The target is a helix-turn-helix transcriptional regulator from Bifidobacteriaceae. The site combines a helical stretch in its N-terminal half with a loop and short helix near its C-terminus.

Target sequence: MTTATISPKVAAQAESVSLQDIVTRNMKVAMTLRNVKQKDLANALGVDRSSISQKMTRRVAWSLEDIEKASDFFHVKPEALVAGHGFEPWTSGL

Starting antibody Fv: VH: EVQLVQSGAEVKKPGSSVKVSCKASGGSFRTSIFSWVRQAPGQGLEWMGGILPGADIDNYAQKFQGRVTITADESTSTAYMELSSLRSEDTAVYYCARANLEFSYYFDSWGQGTLVTVSS VL: NFMLTQPHSVSESPGKTVTISCTRSSGSIGSRAVYWYQQRPGSAPTTVIYRNDERPSGVPDRFSGSIDSSSNSASLTISGLKTEDEADYYCQSGASDLLSVVFGGGTKLTVL

In silico complex, binder last:
């Protein structure tokens, strides 16, 4: 038999966390670490505050340009904003 | 230096819930990660979950998903862990532990521990 | 996720040197920093090594940490053993998810 059956555990893992959710969490962590408000991030990304609110609530996706600009603003490598485990300040240089 | 003081020991019946508090002093509460780590008698350390209050982010170990709720109150600098549907195997010392966000995985402060005994 | 495996117990005489291993089951030991905690009976854990090989203020320099990529393990080495070093020792690393961590199973050190 070659019929593949996805177990409930495997299916749950496949749907648990999206890359967009990972970026949103990392943006929130970076803002917390740097004491940055949504208005300051909006200015850094060249968008209005409502756009940041929409990205934080998953109504609008983070773009690659957003990630690039945010990484420059926070002084971290872009890959830190997409890492599932978040960023480790020990390796990021604080 | 951050100091963590936990609520006192509790004796609970199976099926009930327990809520343990962890009051932090010193440091910055909003940039601290508070984790809950338990230790059953004669056993090792087991991470249950954690919270970063400044970003309103929490995460839980799969084993405890659905039974544990971790919360924080910035106004009182207090973190909480609530464990529901208690069983005898939940008898353990429950620690809160703190990491500075800059050193996310390093627990630089530990509470004194709270013994929770679950007995019929 | 991965596991961190430690010997269940080790023992050695006062004044001698002991090494406690911490072997990672999958992924490189060097991909995440390793931390070491000491726990005396009835007490909360305290840190003895952070970021692989660094000591917090107040921890004697006879405590050292190291990483061995060939065996995919970390080690805690305690030289000049004292009876007060008798304790349980745990290694720890961050897991793959935000905030989450993995502890080793713990090692009971007996100083004979």
């Amino acid at each position: 038999m070659t019929t593949a059956t996805i177990s409930p555990k495997v299916a749950a893992q496949a749907e648990s966390v999206s890359l967009q959710d990972i970026v949103t969490r990392n943006m929130k962590v970076a803002m917390t670490l740097r004491n940055v408000k949504q208005k300051d991030l909006a200015n850094a990304l060249g968008v209005d505050r409502s756009s940041i609110s929409q990205k934080m609530t998953r109504r609008v996706a983070w773009s690659l340009e957003d990630i690039e600009k945010a990484s420059d603003f926070f002084h971290v490598k872009p890959e830190a904003l997409v890492a599932g485990h978040g960023f480790e300040p020990w390796t990021s240089g604080l | 230096e951050v100091q963590l003081v936990q609520s006192g020991a509790e004796v609970k019946k199976p099926g009930s819930s327990v809520k343990v508090s962890c009051k932090a002093s010193g440091g910055s509460f909003r940039t601290s990660i508070f984790s809950w780590v338990r230790q059953a008698p004669g056993q090792g350390l087991e991470w249950m979950g954690g919270i970063l209050p400044g970003a309103d982010i929490d995460n839980y170990a799969q084993k405890f998903q659905g039974r544990v709720t971790i919360t924080a109150d910035e106004s009182t600098s207090t973190a909480y862990m609530e464990l529901s549907s208690l069983r005898s195997e939940d008898t353990a010392v429950y620690y809160c532990a703190r990491a500075n966000l800059e050193f996310s995985y390093y627990f630089d402060s530990w509470g004194q521990g709270t013994l929770v005994t679950v007995s019929s | 996720n991965f596991m961190l495996t430690q010997p269940h117990s080790v023992s050695e005489s006062p004044g001698k040197t002991v090494t406690i291993s911490c072997t990672r089951s999958s992924g490189s030991i060097g991909s995440r920093a390793v931390y070491w905690y000491q726990q005396r009976p009835g007490s909360a854990p305290t840190t003895v090594i952070y970021r692989n090989d660094e000591r917090p203020s107040g921890v004697p320099d006879r405590f050292s940490g190291s990483i061995d990529s060939s065996s995919n393990s970390a080690s805690l080495t305690i030289s000049g053993l004292k009876t007060e070093d008798e304790a349980d020792y745990y290694c720890q690393s961050g897991a793959s998810d935000l905030l989450s961590v993995v502890f080793g199973g713990g090692t009971k050190l007996t100083v004979l």

Binder residues are marked VH or VL, and all other numbered residues belong to the target. Numbering runs sequentially along each chain and follows no antibody scheme. Every structure and ranking here is a computed view of the interface, not a measurement. The starting design is the current lead until a variant ranks higher, and only then are swaps carried forward.

## Round 1: VH A55V

VH A55V ranks far lower than the current lead. The CDR-H2 alanine rests against target Lys28 while its backbone hydrogen-bonds to Thr32. With valine, the complex has no reliable predicted arrangement, possibly because a branched side chain cannot fit so close to the helix.

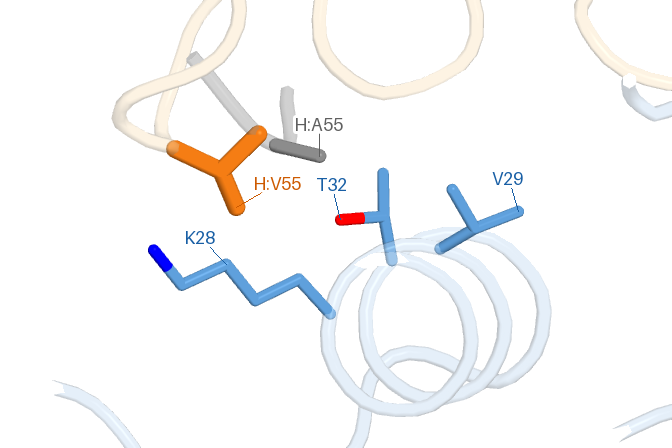
VH A55V is shown with the old side chain in gray, the new one in orange, and target Lys28, Val29 and Thr32 in blue. Throughout, dashed lines are the polar contacts of just the one model drawn; the text goes by what most predictions agree on, which may be fewer bonds.

## Round 2: VL R51S

VL R51S leaves the ranking about where it was. Neither arginine nor serine makes a consistent target contact from this CDR-L2 position, so the charge appears dispensable in this lead.

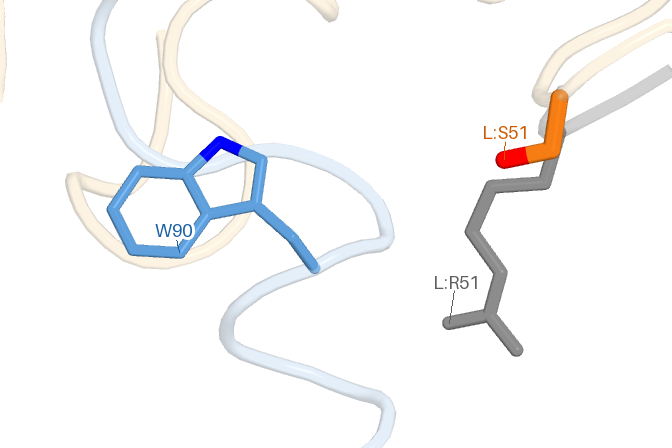
VL R51S is shown with target Trp90.

## Round 3: VH R30K

With VH R30K, the design ranks about level. Lysine loses the CDR-H1 arginine's hydrogen bond to the Thr32 backbone and still places a positive charge near Lys37. That bond seems to contribute little.

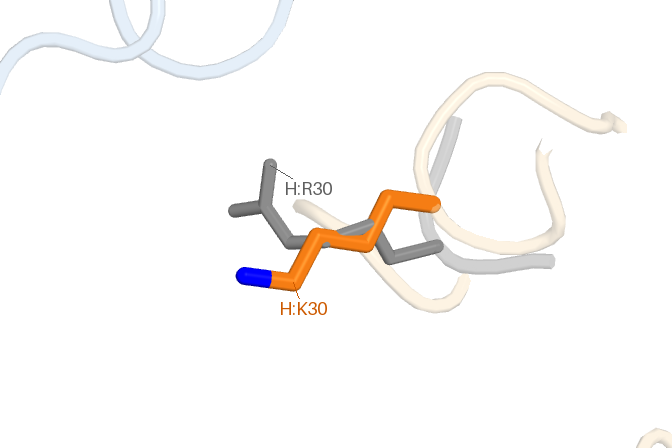
VH R30K is shown with the old binder laid onto the new pose.

## Round 4: VH A55Y

The VH A55Y variant ranks far lower. Alanine's contacts with Lys28 and Thr32 give way to an uncertain pose. Together with valine, the much larger tyrosine suggests that space here is tight.

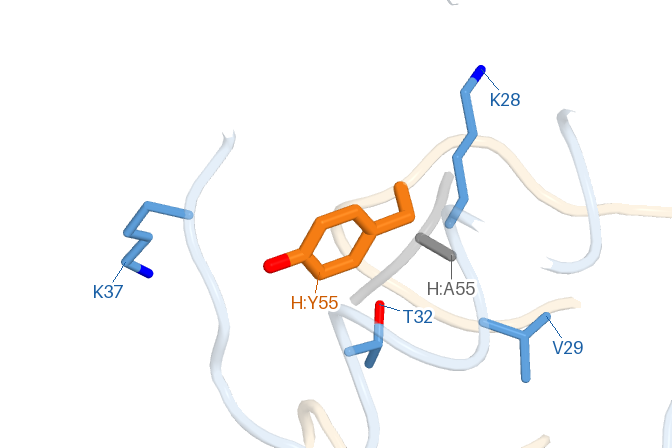
VH A55Y is laid onto the earlier pose, beside target Lys28, Val29, Thr32 and Lys37.

## Round 5: VH T31I/E102L, VL R32S

Combining VH T31I/E102L with VL R32S gives roughly the same rank. The two VH positions previously only grazed the target. Now VH Ile31 meets Leu33, and VH Leu102 lies against Leu33 and Thr91. VH Arg30 also gains contact with Asn35 and a hydrogen bond to the Leu33 backbone. However, VL Ser32 gives up arginine's contact with His85 and salt bridge to Glu88, so gains and losses may cancel.

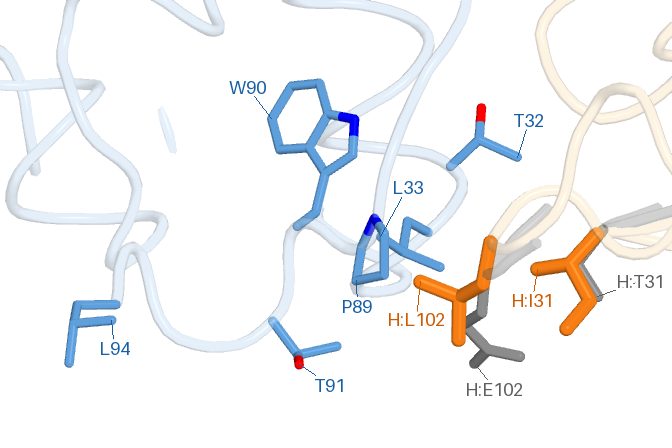
VH T31I/E102L is shown with target residues including Thr32, Leu33, Trp90 and Thr91.

## Round 6: VH E102P/F103P, VL D97A

VH E102P/F103P with VL D97A ranks lower. In the lead, VH Glu102 skims Leu33, Trp90 and Leu94, VL Asp97 skims Gly84 and His85, and VH Phe103 has no stable partner. The variant cannot be placed with confidence. Adjacent prolines might distort CDR-H3, but these faint contacts do not explain the drop or single out a swap.

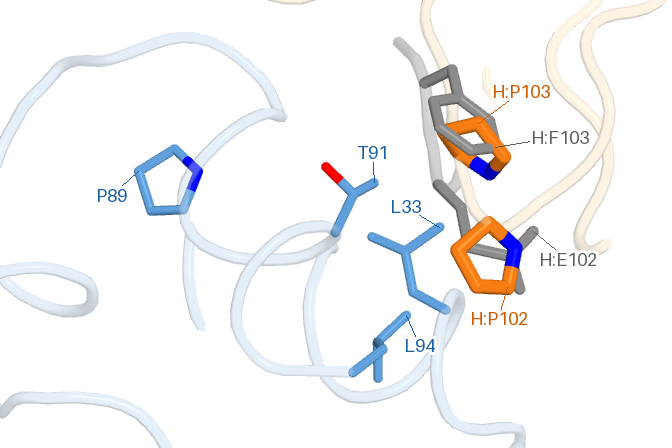
VH E102P/F103P appears with target Leu33, Pro89, Thr91 and Leu94.

## Round 7: VL R32Y

Under VL R32Y, the design ranks lower. The CDR-L1 arginine lies against His85 and pairs with Glu88, whereas tyrosine yields no dependable pose. Losing the positive charge opposite the glutamate is a plausible cause.

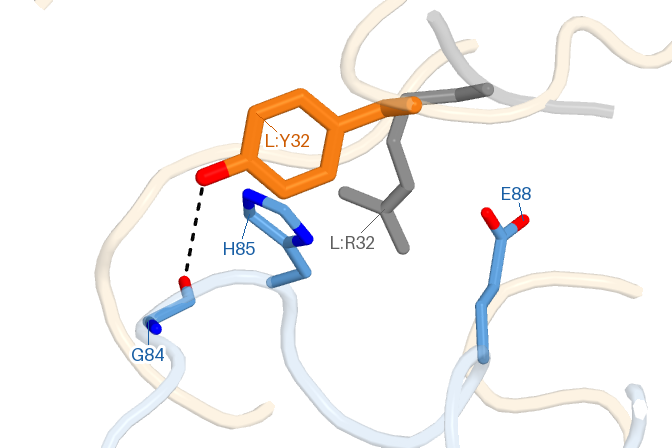
VL R32Y is shown near target Gly84, His85 and Glu88.

## Round 8: VH L52F, VL S31D/R32H

VH L52F plus VL S31D/R32H ranks lower than the current lead. Beforehand, VH Leu52 just brushes Val29, VL Ser31 has no lasting contact, and VL Arg32 engages His85 and Glu88. Afterwards the pose is uncertain. A mostly neutral histidine beside a new aspartate should suit Glu88 poorly, though the bulkier phenylalanine could also contribute.

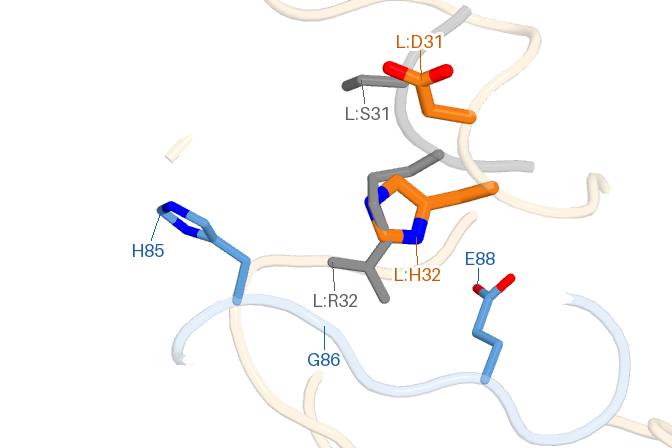
VL S31D/R32H appears with target His85, Gly86 and Glu88.

## Round 9: VL R32S

On its own, VL R32S ranks lower. Short, neutral serine cannot reproduce arginine's reach to His85 or its salt bridge with Glu88, and no clear pose emerges. This supports the idea that the VH swaps in round 5 offset a loss here.

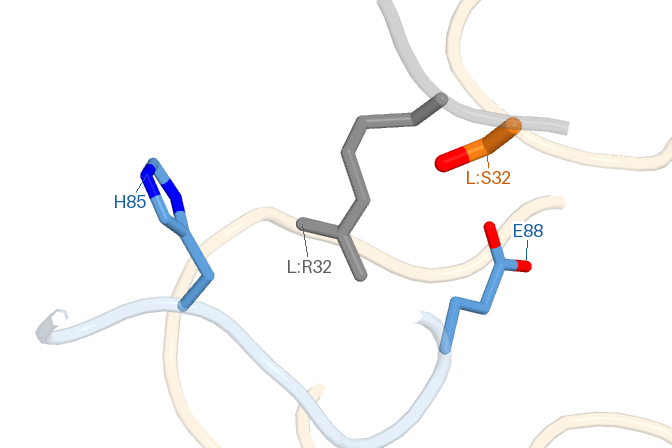
VL R32S is shown beside target His85 and Glu88.

## Round 10: VH I57R

VH I57R ranks far lower. The CDR-H2 isoleucine leans on Arg25, whose side chain offers a nonpolar stem. The variant has no trustworthy pose, perhaps because the added positive charge is repelled by Arg25 and nearby Lys28.

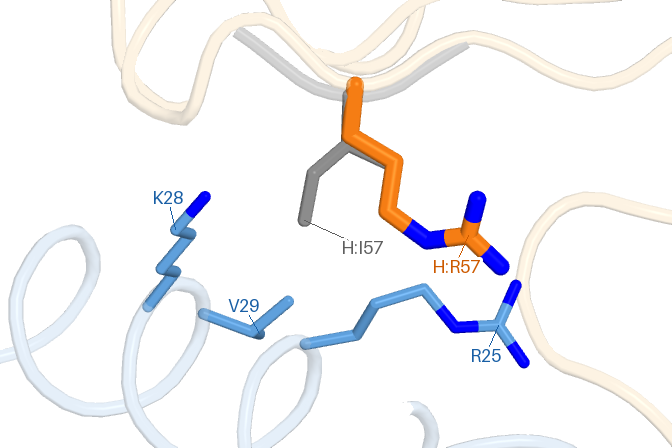
VH I57R is laid onto the earlier pose, with target Arg25, Lys28 and Val29.

## Round 11: VL A95G

VL A95G ranks higher and becomes the current lead. Alanine and glycine both only graze His85, so the contacts do not explain the gain. Glycine may let CDR-L3 adopt a more comfortable backbone shape.

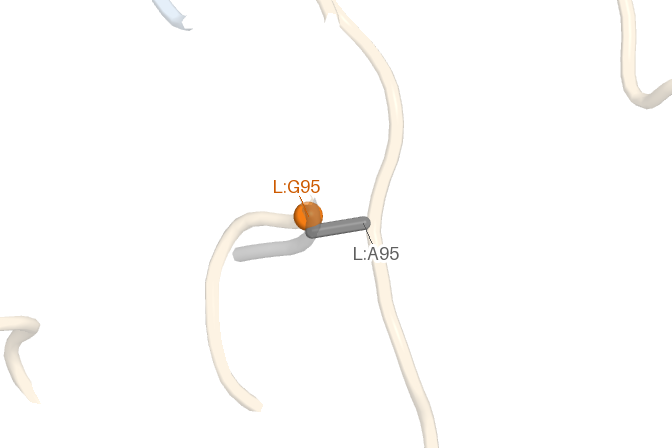
VL A95G is shown in close-up.

## Round 12: VH A55S/I57P/E102N

With VH A55S/I57P/E102N, the design ranks far lower than the new lead. The original side chains sit against Lys28, Arg25 and Leu33, respectively, and their replacements cannot be reliably positioned. Both CDR-H2 positions have already proved sensitive, which makes them suspects, but no swap is isolated here.

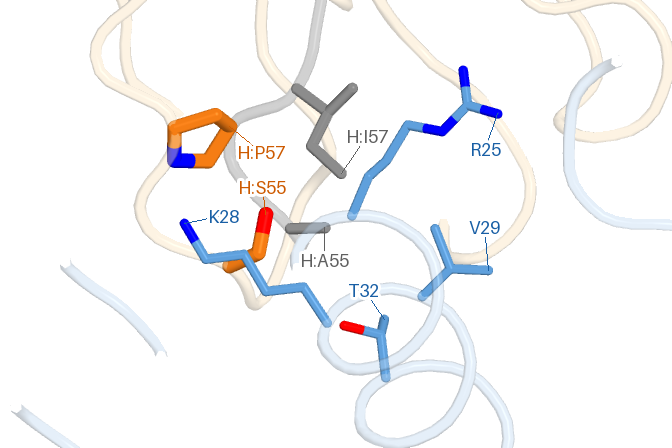
VH A55S/I57P appears with target Arg25, Lys28, Val29 and Thr32.

## Round 13: VL R32Y

VL R32Y, now on the lead carrying VL Gly95, ranks lower. Tyrosine keeps the His85 contact but loses the Glu88 salt bridge, and the binder shifts. VH Thr31 and VH Ala55 gain contacts with Thr32, while hydrogen bonds to the target backbone disappear: from VH Tyr105 and VL Ser96 to His85, and from VL Leu98 to Gly84. The salt bridge may help keep the binder aligned with this loop.

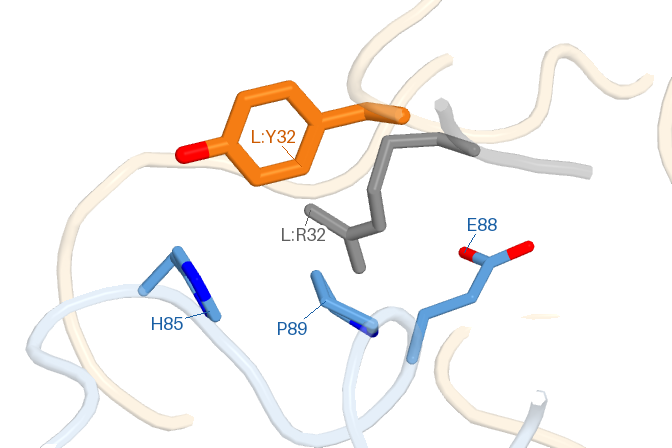
VL R32Y is shown with target His85, Glu88 and Pro89.

## Round 14: VH Y105S

The rank is essentially unchanged by VH Y105S. The CDR-H3 tyrosine hydrogen-bonds to the His85 backbone and rests on Glu88, while serine hydrogen-bonds to Glu88 instead. One polar contact seems able to stand in for the other.

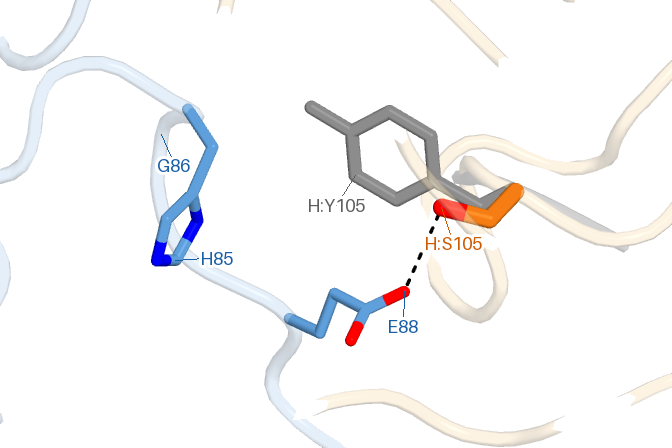
VH Y105S appears beside target His85, Gly86 and Glu88.

## Round 15: VH S104G, VL A33P/L98I

VH S104G with VL A33P/L98I ranks higher, and all three swaps join the current lead. VH Gly104 trades serine's glancing contact with Phe87 for one with Trp90. VL Pro33 keeps alanine's contact with Trp90 and adds Thr91, and proline rings generally sit well against aromatics. VL Ile98 stays on Arg25 and reaches Gly86, giving up leucine's Val29 contact and backbone hydrogen bond to Gly84.

Elsewhere, VH Leu52 settles against Val29, the VH Ala55 backbone bonds to Thr32, and VL Asp97 forms a salt bridge with Arg25, while VH Tyr105 leaves Glu88. The gain may reflect this broader refitting and cannot be assigned to one swap.

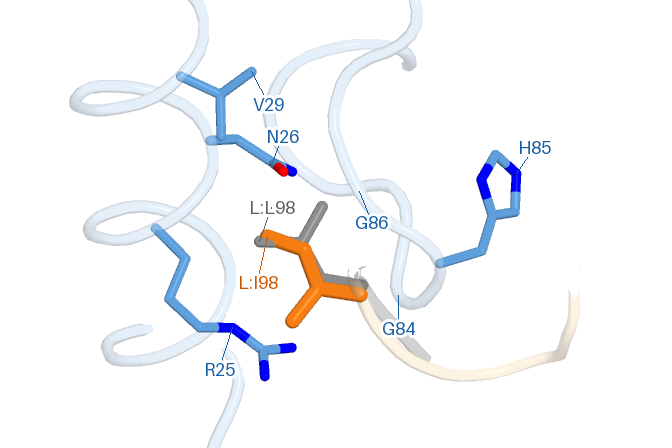
VL L98I is shown with target residues including Arg25, Val29, Gly84 and Gly86.

## Round 16: VH I33V

The VH I33V variant ranks higher and takes over as the current lead. Neither side chain holds a target contact from this CDR-H1 position. However, VH Thr31 now meets Leu33 and VH Glu102 forms a salt bridge with Arg34, while VH Leu101 loses Val29. The smaller residue probably acts indirectly, letting neighboring loops resettle.

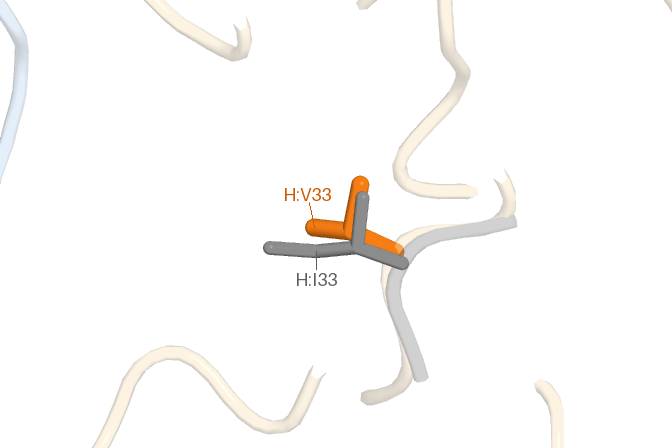
VH I33V is shown in close-up.

## Round 17: VL P33Y/I98L/S100P

VL P33Y/I98L/S100P ranks far lower. VL Tyr33 loses proline's contact with Trp90 and only brushes Thr91. VL Leu98 retains Arg25 and adds Gly86, and VL Pro100, like serine, has no steady partner. The binder moves, bringing VH Leu101, VH Tyr105 and VL Leu99 onto Phe87. Meanwhile VH Glu102 loses Leu33 and Arg34, and VH Tyr105 loses its hydrogen bond to His85. The new nonpolar contacts apparently cannot compensate, though the responsible swap is unclear.

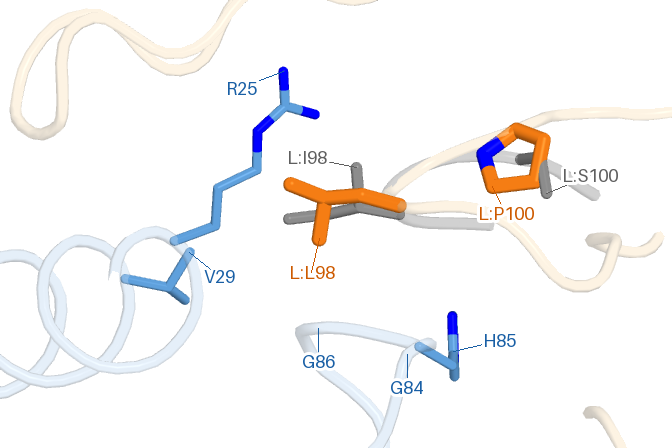
VL I98L/S100P appears with target Arg25, Val29, Gly84, His85 and Gly86.

## Round 18: VL G95E

With VL G95E, the design ranks far lower. Glutamate, like glycine, merely skims His85. VL Ser96 gains a backbone hydrogen bond to His85, and VH Glu102 comes off Leu33. These modest changes hardly account for the drop, but the order of glycine, alanine and glutamate suggests that smallness or flexibility matters here.

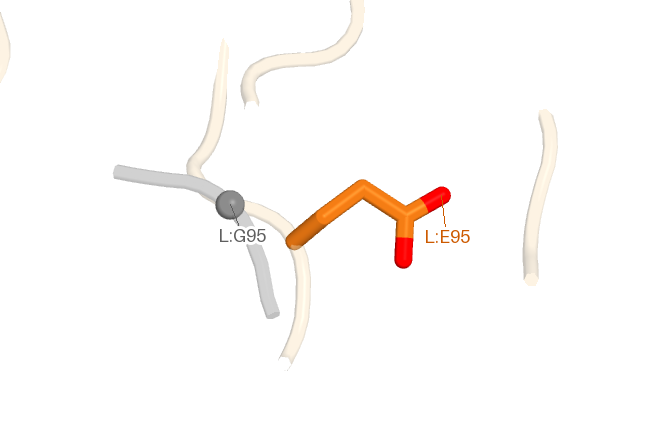
VL G95E is shown in close-up.

## The resulting design

The best design is the round 16 lead, carrying VH I33V/S104G and VL A33P/A95G/L98I. It ranks far higher than the start, and its interface is predicted with moderate confidence.

Final sequence: VH: EVQLVQSGAEVKKPGSSVKVSCKASGGSFRTSVFSWVRQAPGQGLEWMGGILPGADIDNYAQKFQGRVTITADESTSTAYMELSSLRSEDTAVYYCARANLEFGYYFDSWGQGTLVTVSS VL: NFMLTQPHSVSESPGKTVTISCTRSSGSIGSRPVYWYQQRPGSAPTTVIYRNDERPSGVPDRFSGSIDSSSNSASLTISGLKTEDEADYYCQSGGSDILSVVFGGGTKLTVL

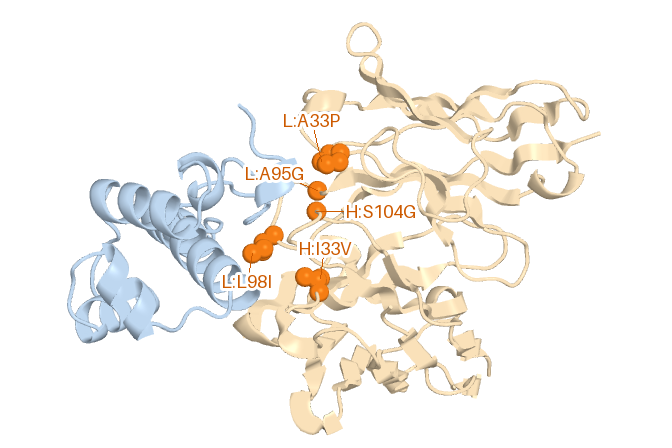
The whole final complex shows the target in pale blue, the binder in pale orange, and side chains that differ from the start as orange spheres.

## What this target wants

Along the target's helix, the predictions favor compact or aliphatic side chains: VH Leu52 on Val29, VH Ala55 and VH Thr31 on Thr32, and VH Thr31 and VH Leu101 on Leu33. The VH Gly54 backbone adds a hydrogen bond to Thr32.

Around that patch, they favor complementary charges. VL Arg32 opposite Glu88 has the strongest support, since each single replacement ranks lower. VH Glu102 with Arg34 and VL Asp97 with Arg25 appear in the best model but are not tested alone. VL Ile98 also lies against Arg25, and VL Pro33 and VL Arg51 cover Trp90. VH Tyr105 hydrogen-bonds to the His85 backbone, although serine is tolerated there in an earlier lead.

At the margins, the predictions prefer the smaller VL Gly95 and VH Val33. They disfavor extra bulk at VH Ala55, arginine in place of VH Ile57, glutamate in place of VL Gly95, and loss of the positive charge facing Glu88.